User: The target is dihydroneopterin aldolase from Bacteroidota: MKKISLVLEGMRFFGHYGYYTEERMLLTELKMDLSLDFKIPDKELLNLEDSLNYETIYKLIQSEMKQPEALLENIAKRVLQTIKGFDSRIENCQLTIYKKVQLGGAIQNVALKFGD
The starting minibinder is: GPSEEEYEALAAFQKREYERVRRERDPERRDEMIEEALREYLRRARRDPELLVNFLPFLVALRKLRGEGDEEAAREALARLIAEVRRLQ

Folding the sequences together gives this model.
């Protein structure tokens, strides 16, 4: 068995996210990067079943991101649980969520990294 | 469903209009700006019914700037709008 990493970078989601009520009432952008590992057979030619469908993984995340949520930690928990439940071969999931902030211009983003 | 560009444009519109209304001190001008923003939002959202779901939070946010926080009334107004849009399709 051989380990491969799947990386989905630069995903953008618009929804009702944020701890403060005013923030959550308007559409807010969150950006995400996902990294996960999975194992494939150690052979010359692979079948379609040996790979992971990244489009399906993206759609699963997209569905989770439709739910309003105050805490980025809860978003990450749900997304990681859904991804891990999709295929038993998935290992070492890492999710980074970026949120734009206005702190007087000194900081542009806050990023939270989540792992399994 | 709505494209990423449609969501981005709508989010930018909501933020811009919310801040413009929030900064206006004249109550009569503020009411006019709220009505204009709500009509423009509906024009943008009519092309995609899924975008209409985001009208209620926007409506509630603007009504709170007027001192009107009755979410039930806003939900009824939204439900009537959604039904009207679906009838026209």
């Amino acid at each position: 068995m051989k380990k491969i990493s799947l990386v989905l970078e630069g995903m953008r989601f618009f929804g009702h996210y944020g701890y403060y009520t005013e923030e959550r009432m308007l559409l807010t952008e969150l950006k995400m990067d996902l990294s996960l590992d999975f194992k494939i057979p150690d052979k010359e030619l692979l079948n379609l079943e040996d790979s992971l469908n990244y489009e399906t993984i993206y759609k699963l995340i997209q569905s989770e991101m439709k739910q309003p949520e105050a805490l980025l930690e809860n978003i990450a928990k749900r997304v990681l649980q859904t991804i891990k439940g999709f295929d038993s071969r998935i290992e070492n999931c890492q999710l980074t969520i970026y949120k734009k902030v206005q702190l007087g211009g000194a900081i542009q983003n806050v990023a939270l990294k989540f792992g399994d | 469903g709505p494209s990423e560009e449609e969501y981005e444009a709508l989010a930018a519109f909501q933020k811009r209009e919310y801040e413009r209304v929030r900064r206006e001190r004249d109550p009569e001008r503020r009411d006019e700006m709220i009505e204009e923003a709500l009509r423009e939002y509906l024009r943008r959202a009519r092309r995609d019914p899924e975008l209409l779901v985001n009208f209620l939070p926007f409506l509630v946010a603007l009504r709170k700037l007027r001192g009107e926080g009755d979410e039930e009334a806003a939900r009824e107004a939204l439900a009537r709008l959604i039904a009207e849009v679906r009838r026209l399709q």
Where do they meet?

Expert: Binder helix 1 lies along target Arg12, Phe14, Leu26 and Leu27, while helix 3 meets target His16 and Met25 through Leu27. All structures and binding effects here are computed, not measured. Each trial edits the binder and is compared with the incumbent, the best design so far.

User: What about tyrosine in place of Glu4, tryptophan in place of Tyr7, phenylalanine in place of Gln14 and leucine in place of Asn54?

Expert: The set is predicted to be harmful. No reliable complex emerges, perhaps because it removes polar links to target Arg12, His16 and the Leu27 backbone.

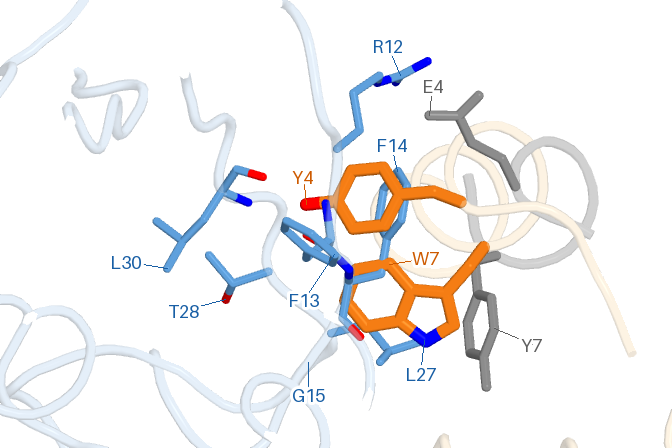
Tyrosine 4 and tryptophan 7 overlaid on the earlier pose near target Arg12 and Phe14, with old side chains gray, new ones orange and target residues blue. Only one of the repeated predictions is pictured each time, with dashes for its possible hydrogen bonds; the text follows the consensus of the predictions, so the two can differ.

User: And tyrosine in place of both Asn54 and Phe58?

Expert: The prediction is harmful, with docking uncertain. Asn54 hydrogen-bonds to target His16 and Phe58 rests against target Leu26; either larger replacement might fit poorly.

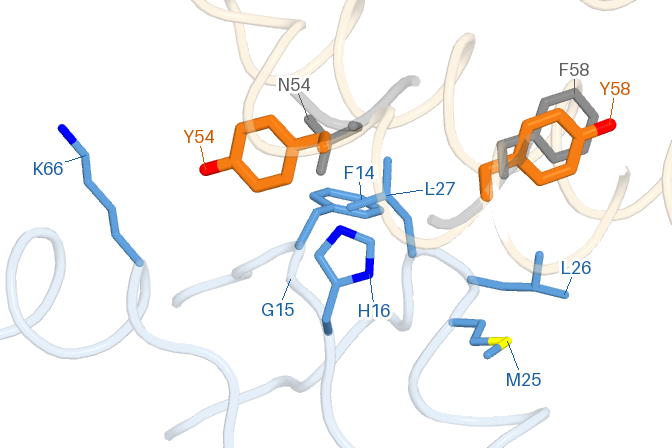
Tyrosines 54 and 58 near target His16 and Leu26.

User: Isoleucine in place of Tyr18, glycine in place of Pro57 and phenylalanine in place of Val60?

Expert: These are predicted to be harmful. The original residues touch target Leu26, His16 and Met25, but without a dependable pose the cause is unclear.

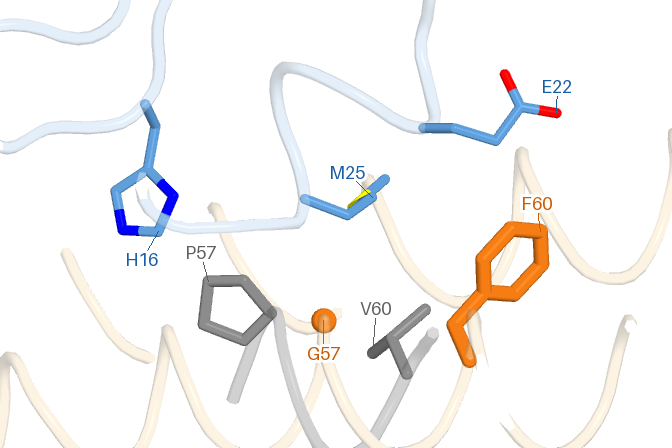
Glycine 57 and phenylalanine 60 near target His16 and Met25.

User: Lysine in place of Glu4?

Expert: It is predicted to be harmful. Glu4 forms a salt bridge with target Arg12, which lysine probably repels, and the docking becomes unreliable.

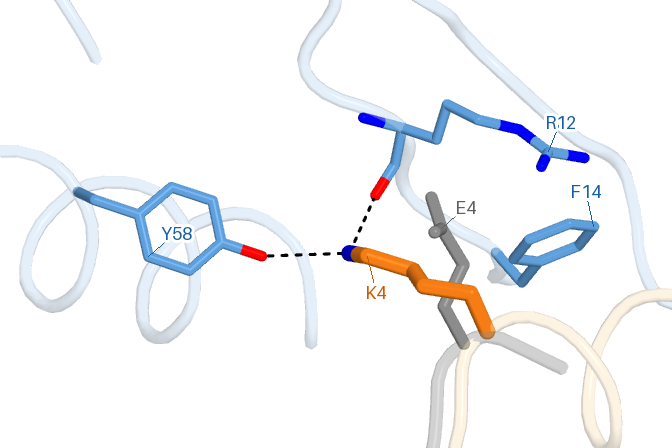
Lysine 4 near target Arg12 and Phe14.

User: Tryptophan in place of Leu10?

Expert: This comes out as harmful in the prediction. Leu10 nestles against target Leu27; the indole ring may be too bulky, though no trustworthy pose confirms that.

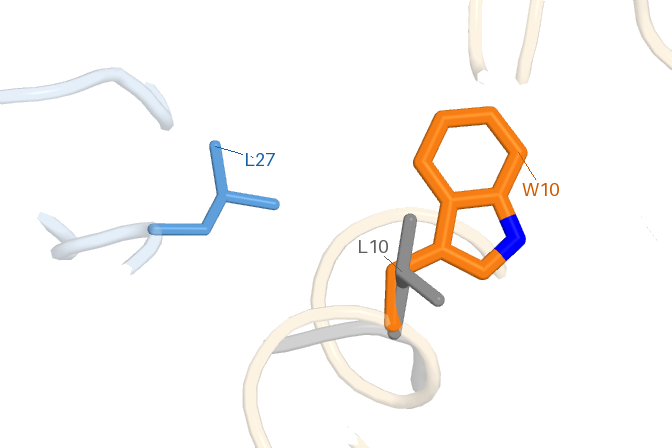
Tryptophan 10 near target Leu27.

User: Serine in place of Glu4, methionine in place of Tyr7, phenylalanine in place of Leu10 and alanine in place of Gln14?

Expert: Together they are predicted to be harmful. The binder's placement is uncertain, plausibly because helix 1 gives up its Glu4 salt bridge and its Gln14 hydrogen bond to target Leu27.

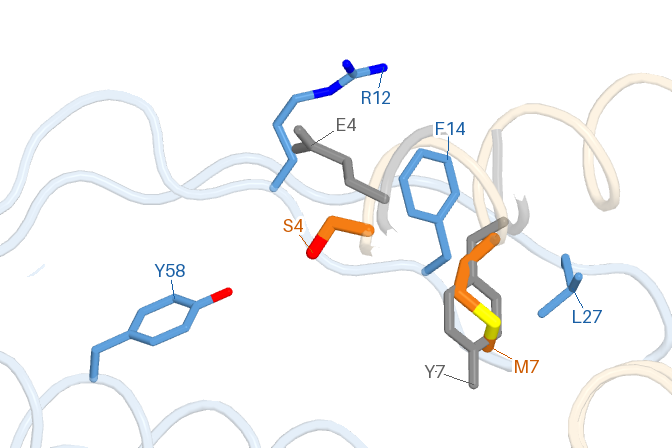
Serine 4 and methionine 7 overlaid on the earlier pose near target Arg12 and Phe14.

User: Proline in place of Glu4, glutamate in place of Tyr7, alanine in place of Leu10 and glycine in place of Pro57?

Expert: The predicted effect is harmful, without a clear docking. Charge replaces a ring beside target Phe14, and alanine offers target Leu27 less surface, either of which could matter.

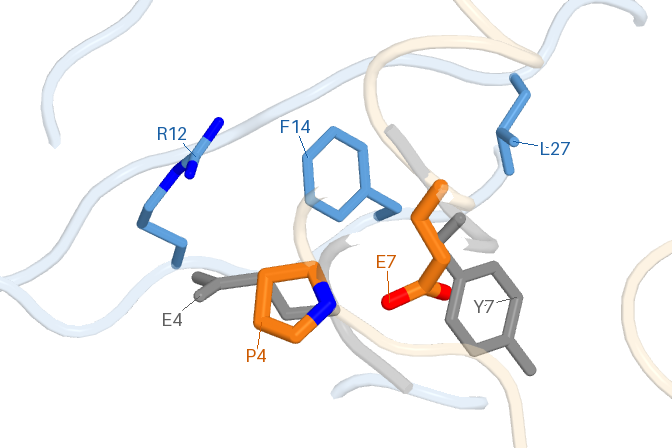
Proline 4 and glutamate 7 near target Arg12 and Phe14.

User: Proline in place of Glu4 and glutamate in place of Tyr7 again, with alanine in place of both Asn54 and Lys64?

Expert: This too is predicted to be harmful, and no convincing complex forms. The alanines shorten side chains that reach target His16 and Met25, but the repeated pair could also be responsible.

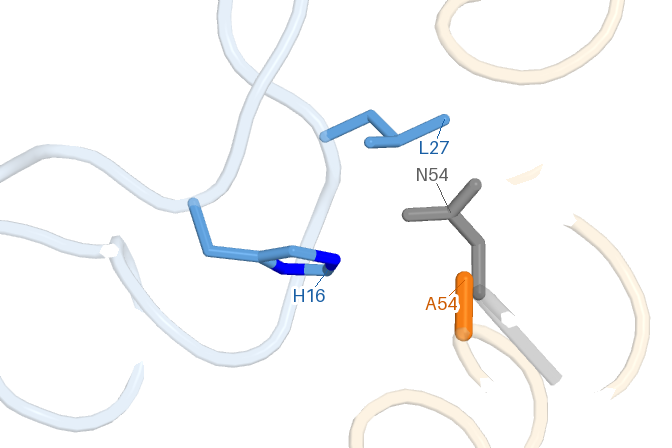
Alanine 54 near target His16 and Leu27.

User: Isoleucine in place of Glu4?

Expert: It is predicted to be helpful, and becomes the incumbent. The salt bridge goes, but isoleucine still leans on target Arg12 and now reaches target Phe14. That nonpolar contact apparently outweighs the charge pair.

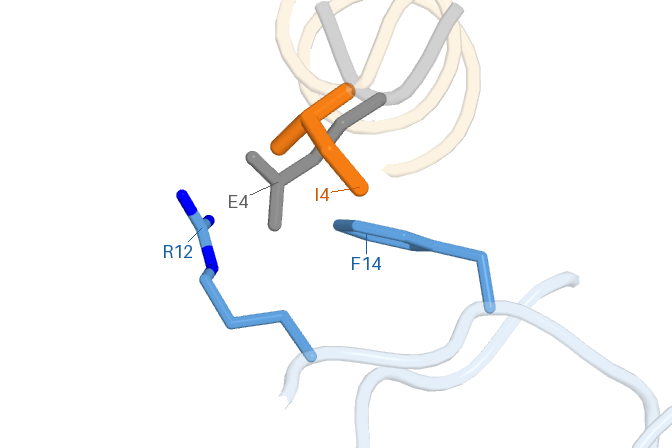
Isoleucine 4 near target Arg12 and Phe14.

User: Arginine in place of Ala11?

Expert: The edit is predicted to be harmful. Ala11 tucks against target Phe14 and Leu27, probably leaving little room for arginine, and the pose becomes doubtful.

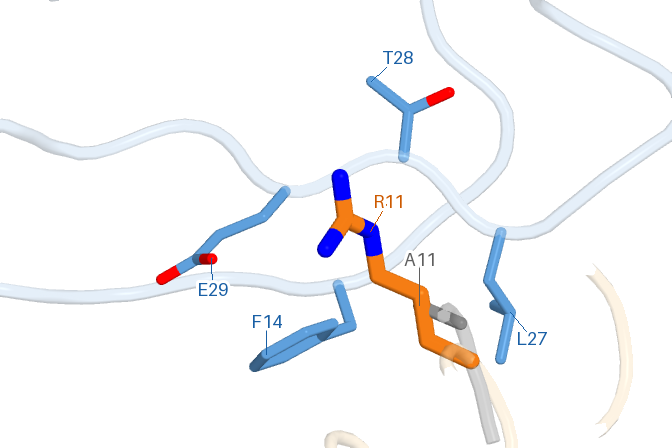
Arginine 11 near target Phe14 and Leu27.

User: Glutamate in place of Leu10, tyrosine in place of Val60 and arginine in place of Ala61?

Expert: The prediction is very harmful, with no credible docking. Nonpolar contacts with target Leu27 and Met25 give way to charged or bulky groups, likely a poor match.

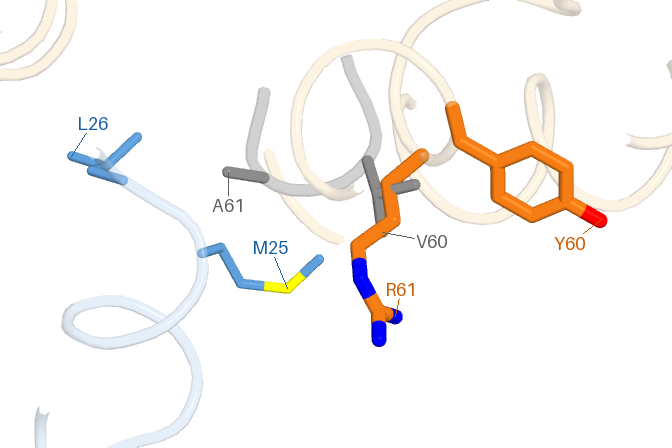
Arginine 61 and tyrosine 60 overlaid on the earlier pose near target Met25 and Leu26.

User: Tryptophan in place of Ile4, phenylalanine in place of Leu10 and isoleucine in place of Asn54?

Expert: These are predicted to be strongly harmful. The pose is unresolved; larger rings may crowd target Phe14 and Leu27, and isoleucine cannot hydrogen-bond to target His16.

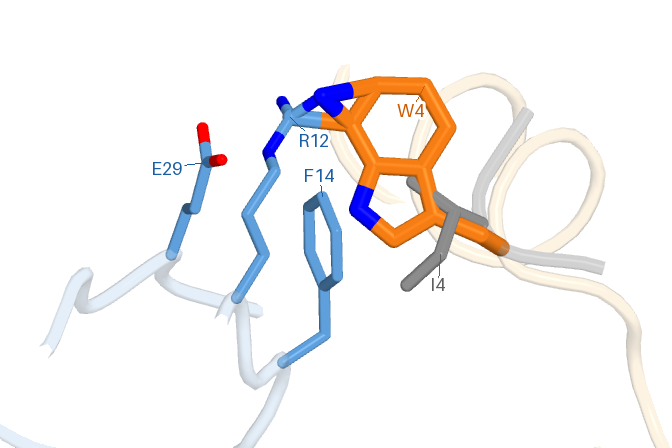
Tryptophan 4 near target Arg12 and Phe14.

User: Glutamine in place of Glu8, glutamate in place of Ala11 and phenylalanine in place of Tyr18?

Expert: The combination is predicted to be very harmful, leaving no reliable complex. Glu8's salt bridge to target Arg12 is removed, and a charge replaces the methyl facing target Phe14 and Leu27. Either might contribute.

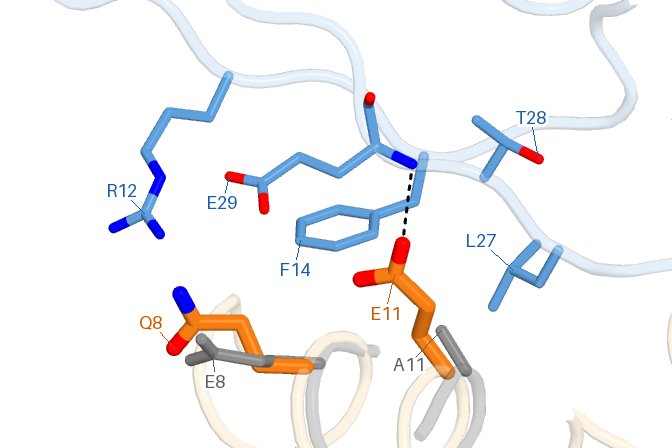
Glutamate 11 and glutamine 8 near target Arg12, Phe14 and Glu29.

User: Leucine in place of Tyr7 and histidine in place of Lys15?

Expert: The pair is predicted to be helpful and is carried forward. Leucine keeps contact with target Phe14. Where Lys15 only grazes target Leu26, histidine rests against it and hydrogen-bonds to target Thr28 and the Leu27 backbone. Ile4 slips off target Arg12. The new bonds may explain the gain, though neither edit is tested alone.

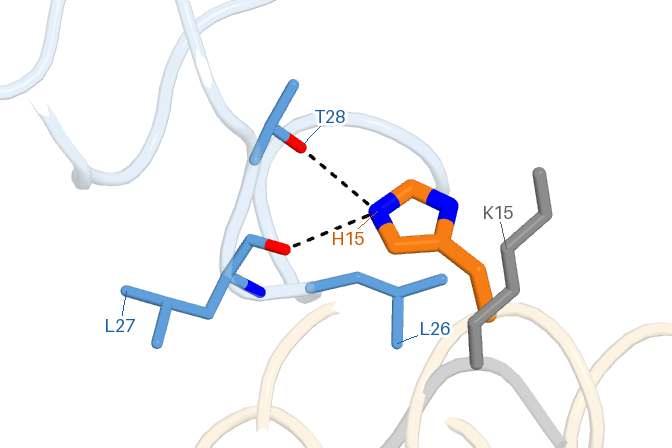
Histidine 15 near target Leu26, Leu27 and Thr28.

User: Serine in place of Ala11, arginine in place of Glu19 and lysine in place of Arg30?

Expert: The prediction is helpful, so all three join the incumbent. Serine retains alanine's contacts and adds a hydrogen bond to the target's Leu27 backbone. Ile4 regains target Arg12, while Leu10 leaves target Leu27. The other two edits make no lasting target contact, but cannot be ruled out.

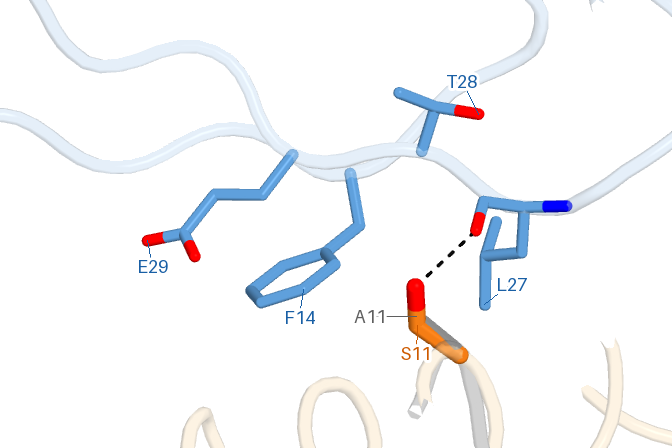
Serine 11 near target Phe14 and Leu27.

User: Methionine in place of Leu7 and isoleucine in place of Phe58?

Expert: They are predicted to be harmful. Methionine keeps target Phe14 and adds Leu27, but isoleucine merely brushes target Met25 and Leu26. Losing the ring's contact with Leu26 may be the cost.

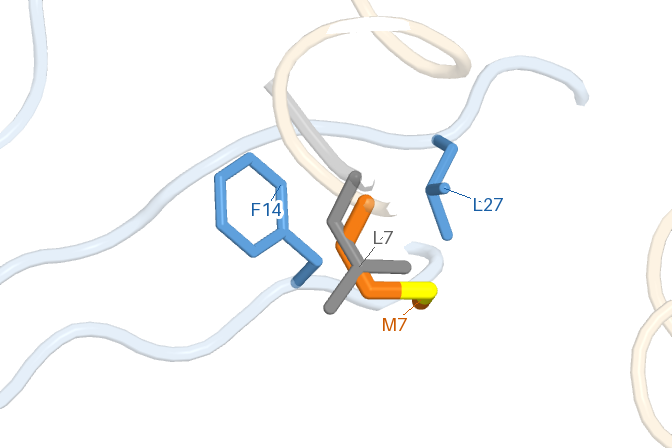
Methionine 7 near target Phe14 and Leu27.

User: Glutamate in place of Ala12, alanine in place of Asn54, glycine in place of Pro57 and arginine in place of Val60?

Expert: This set is predicted to be helpful and becomes the incumbent. Asn54 by now hardly reaches target His16, and alanine settles against target Leu27. Ala61 takes over target Leu26 from Phe58. Positions 57 and 60 keep only a faint touch on target Met25, and 12 has no stable contact. Helix 3 may sit differently, but the contacts do not clearly explain the gain.

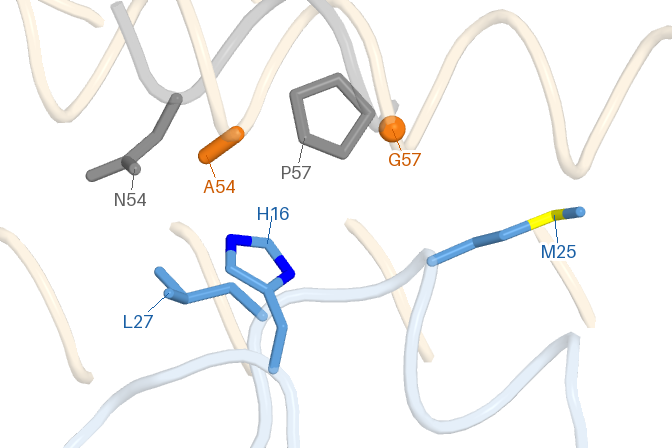
Alanine 54 and glycine 57 near target His16, Met25 and Leu27.

User: Tryptophan in place of Ser11?

Expert: It is predicted to be severely harmful. Tryptophan still meets target Phe14 and Leu27 and adds Glu29, but serine's hydrogen bond disappears. His15 also loses its bond to target Thr28, and Tyr18 leaves target Glu22. New salt bridges, from Glu50 to target Lys66 and Lys64 to target Glu22, do not compensate. The bulk probably shifts the binder.

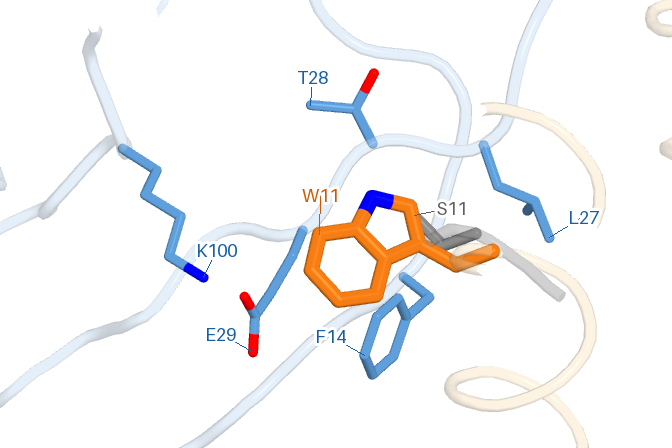
Tryptophan 11 near target Phe14, Leu27 and Glu29.

User: Which design is best, and what does this target want?

Expert: The incumbent, with a confident modelled interface, is predicted to be far better than the start: GPSIEELEALSEFQHREYRRVRRERDPERKDEMIEEALREYLRRARRDPELLVAFLGFLRALRKLRGEGDEEAAREALARLIAEVRRLQ

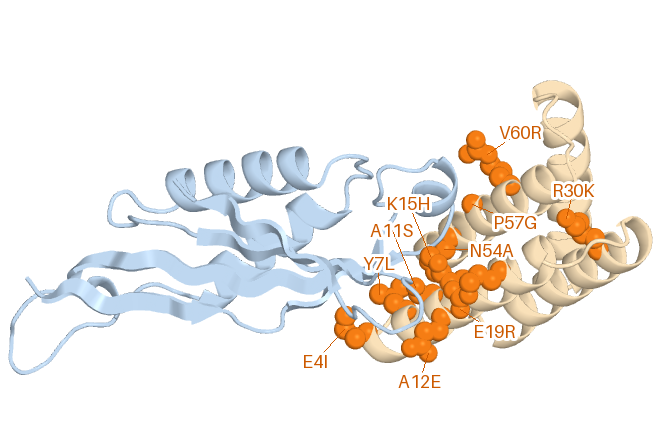
The final complex, with the target pale blue, the binder pale orange and changed side chains as orange spheres.

The predictions favor aliphatic Ile4 and Leu7 against target Phe14, with Glu8 pairing with target Arg12. Ser11, Gln14 and His15 hydrogen-bond to the target's Leu27 backbone, His15 also bonds to target Thr28, and Tyr18 covers target Glu22 and Leu26. On helix 3, small Ala54 and Ala61 meet target Met25 through Leu27. Several of these choices are supported only in combination.

The predictions argue against lysine at binder position 4, tryptophan at 10 and, most clearly, large side chains at 11.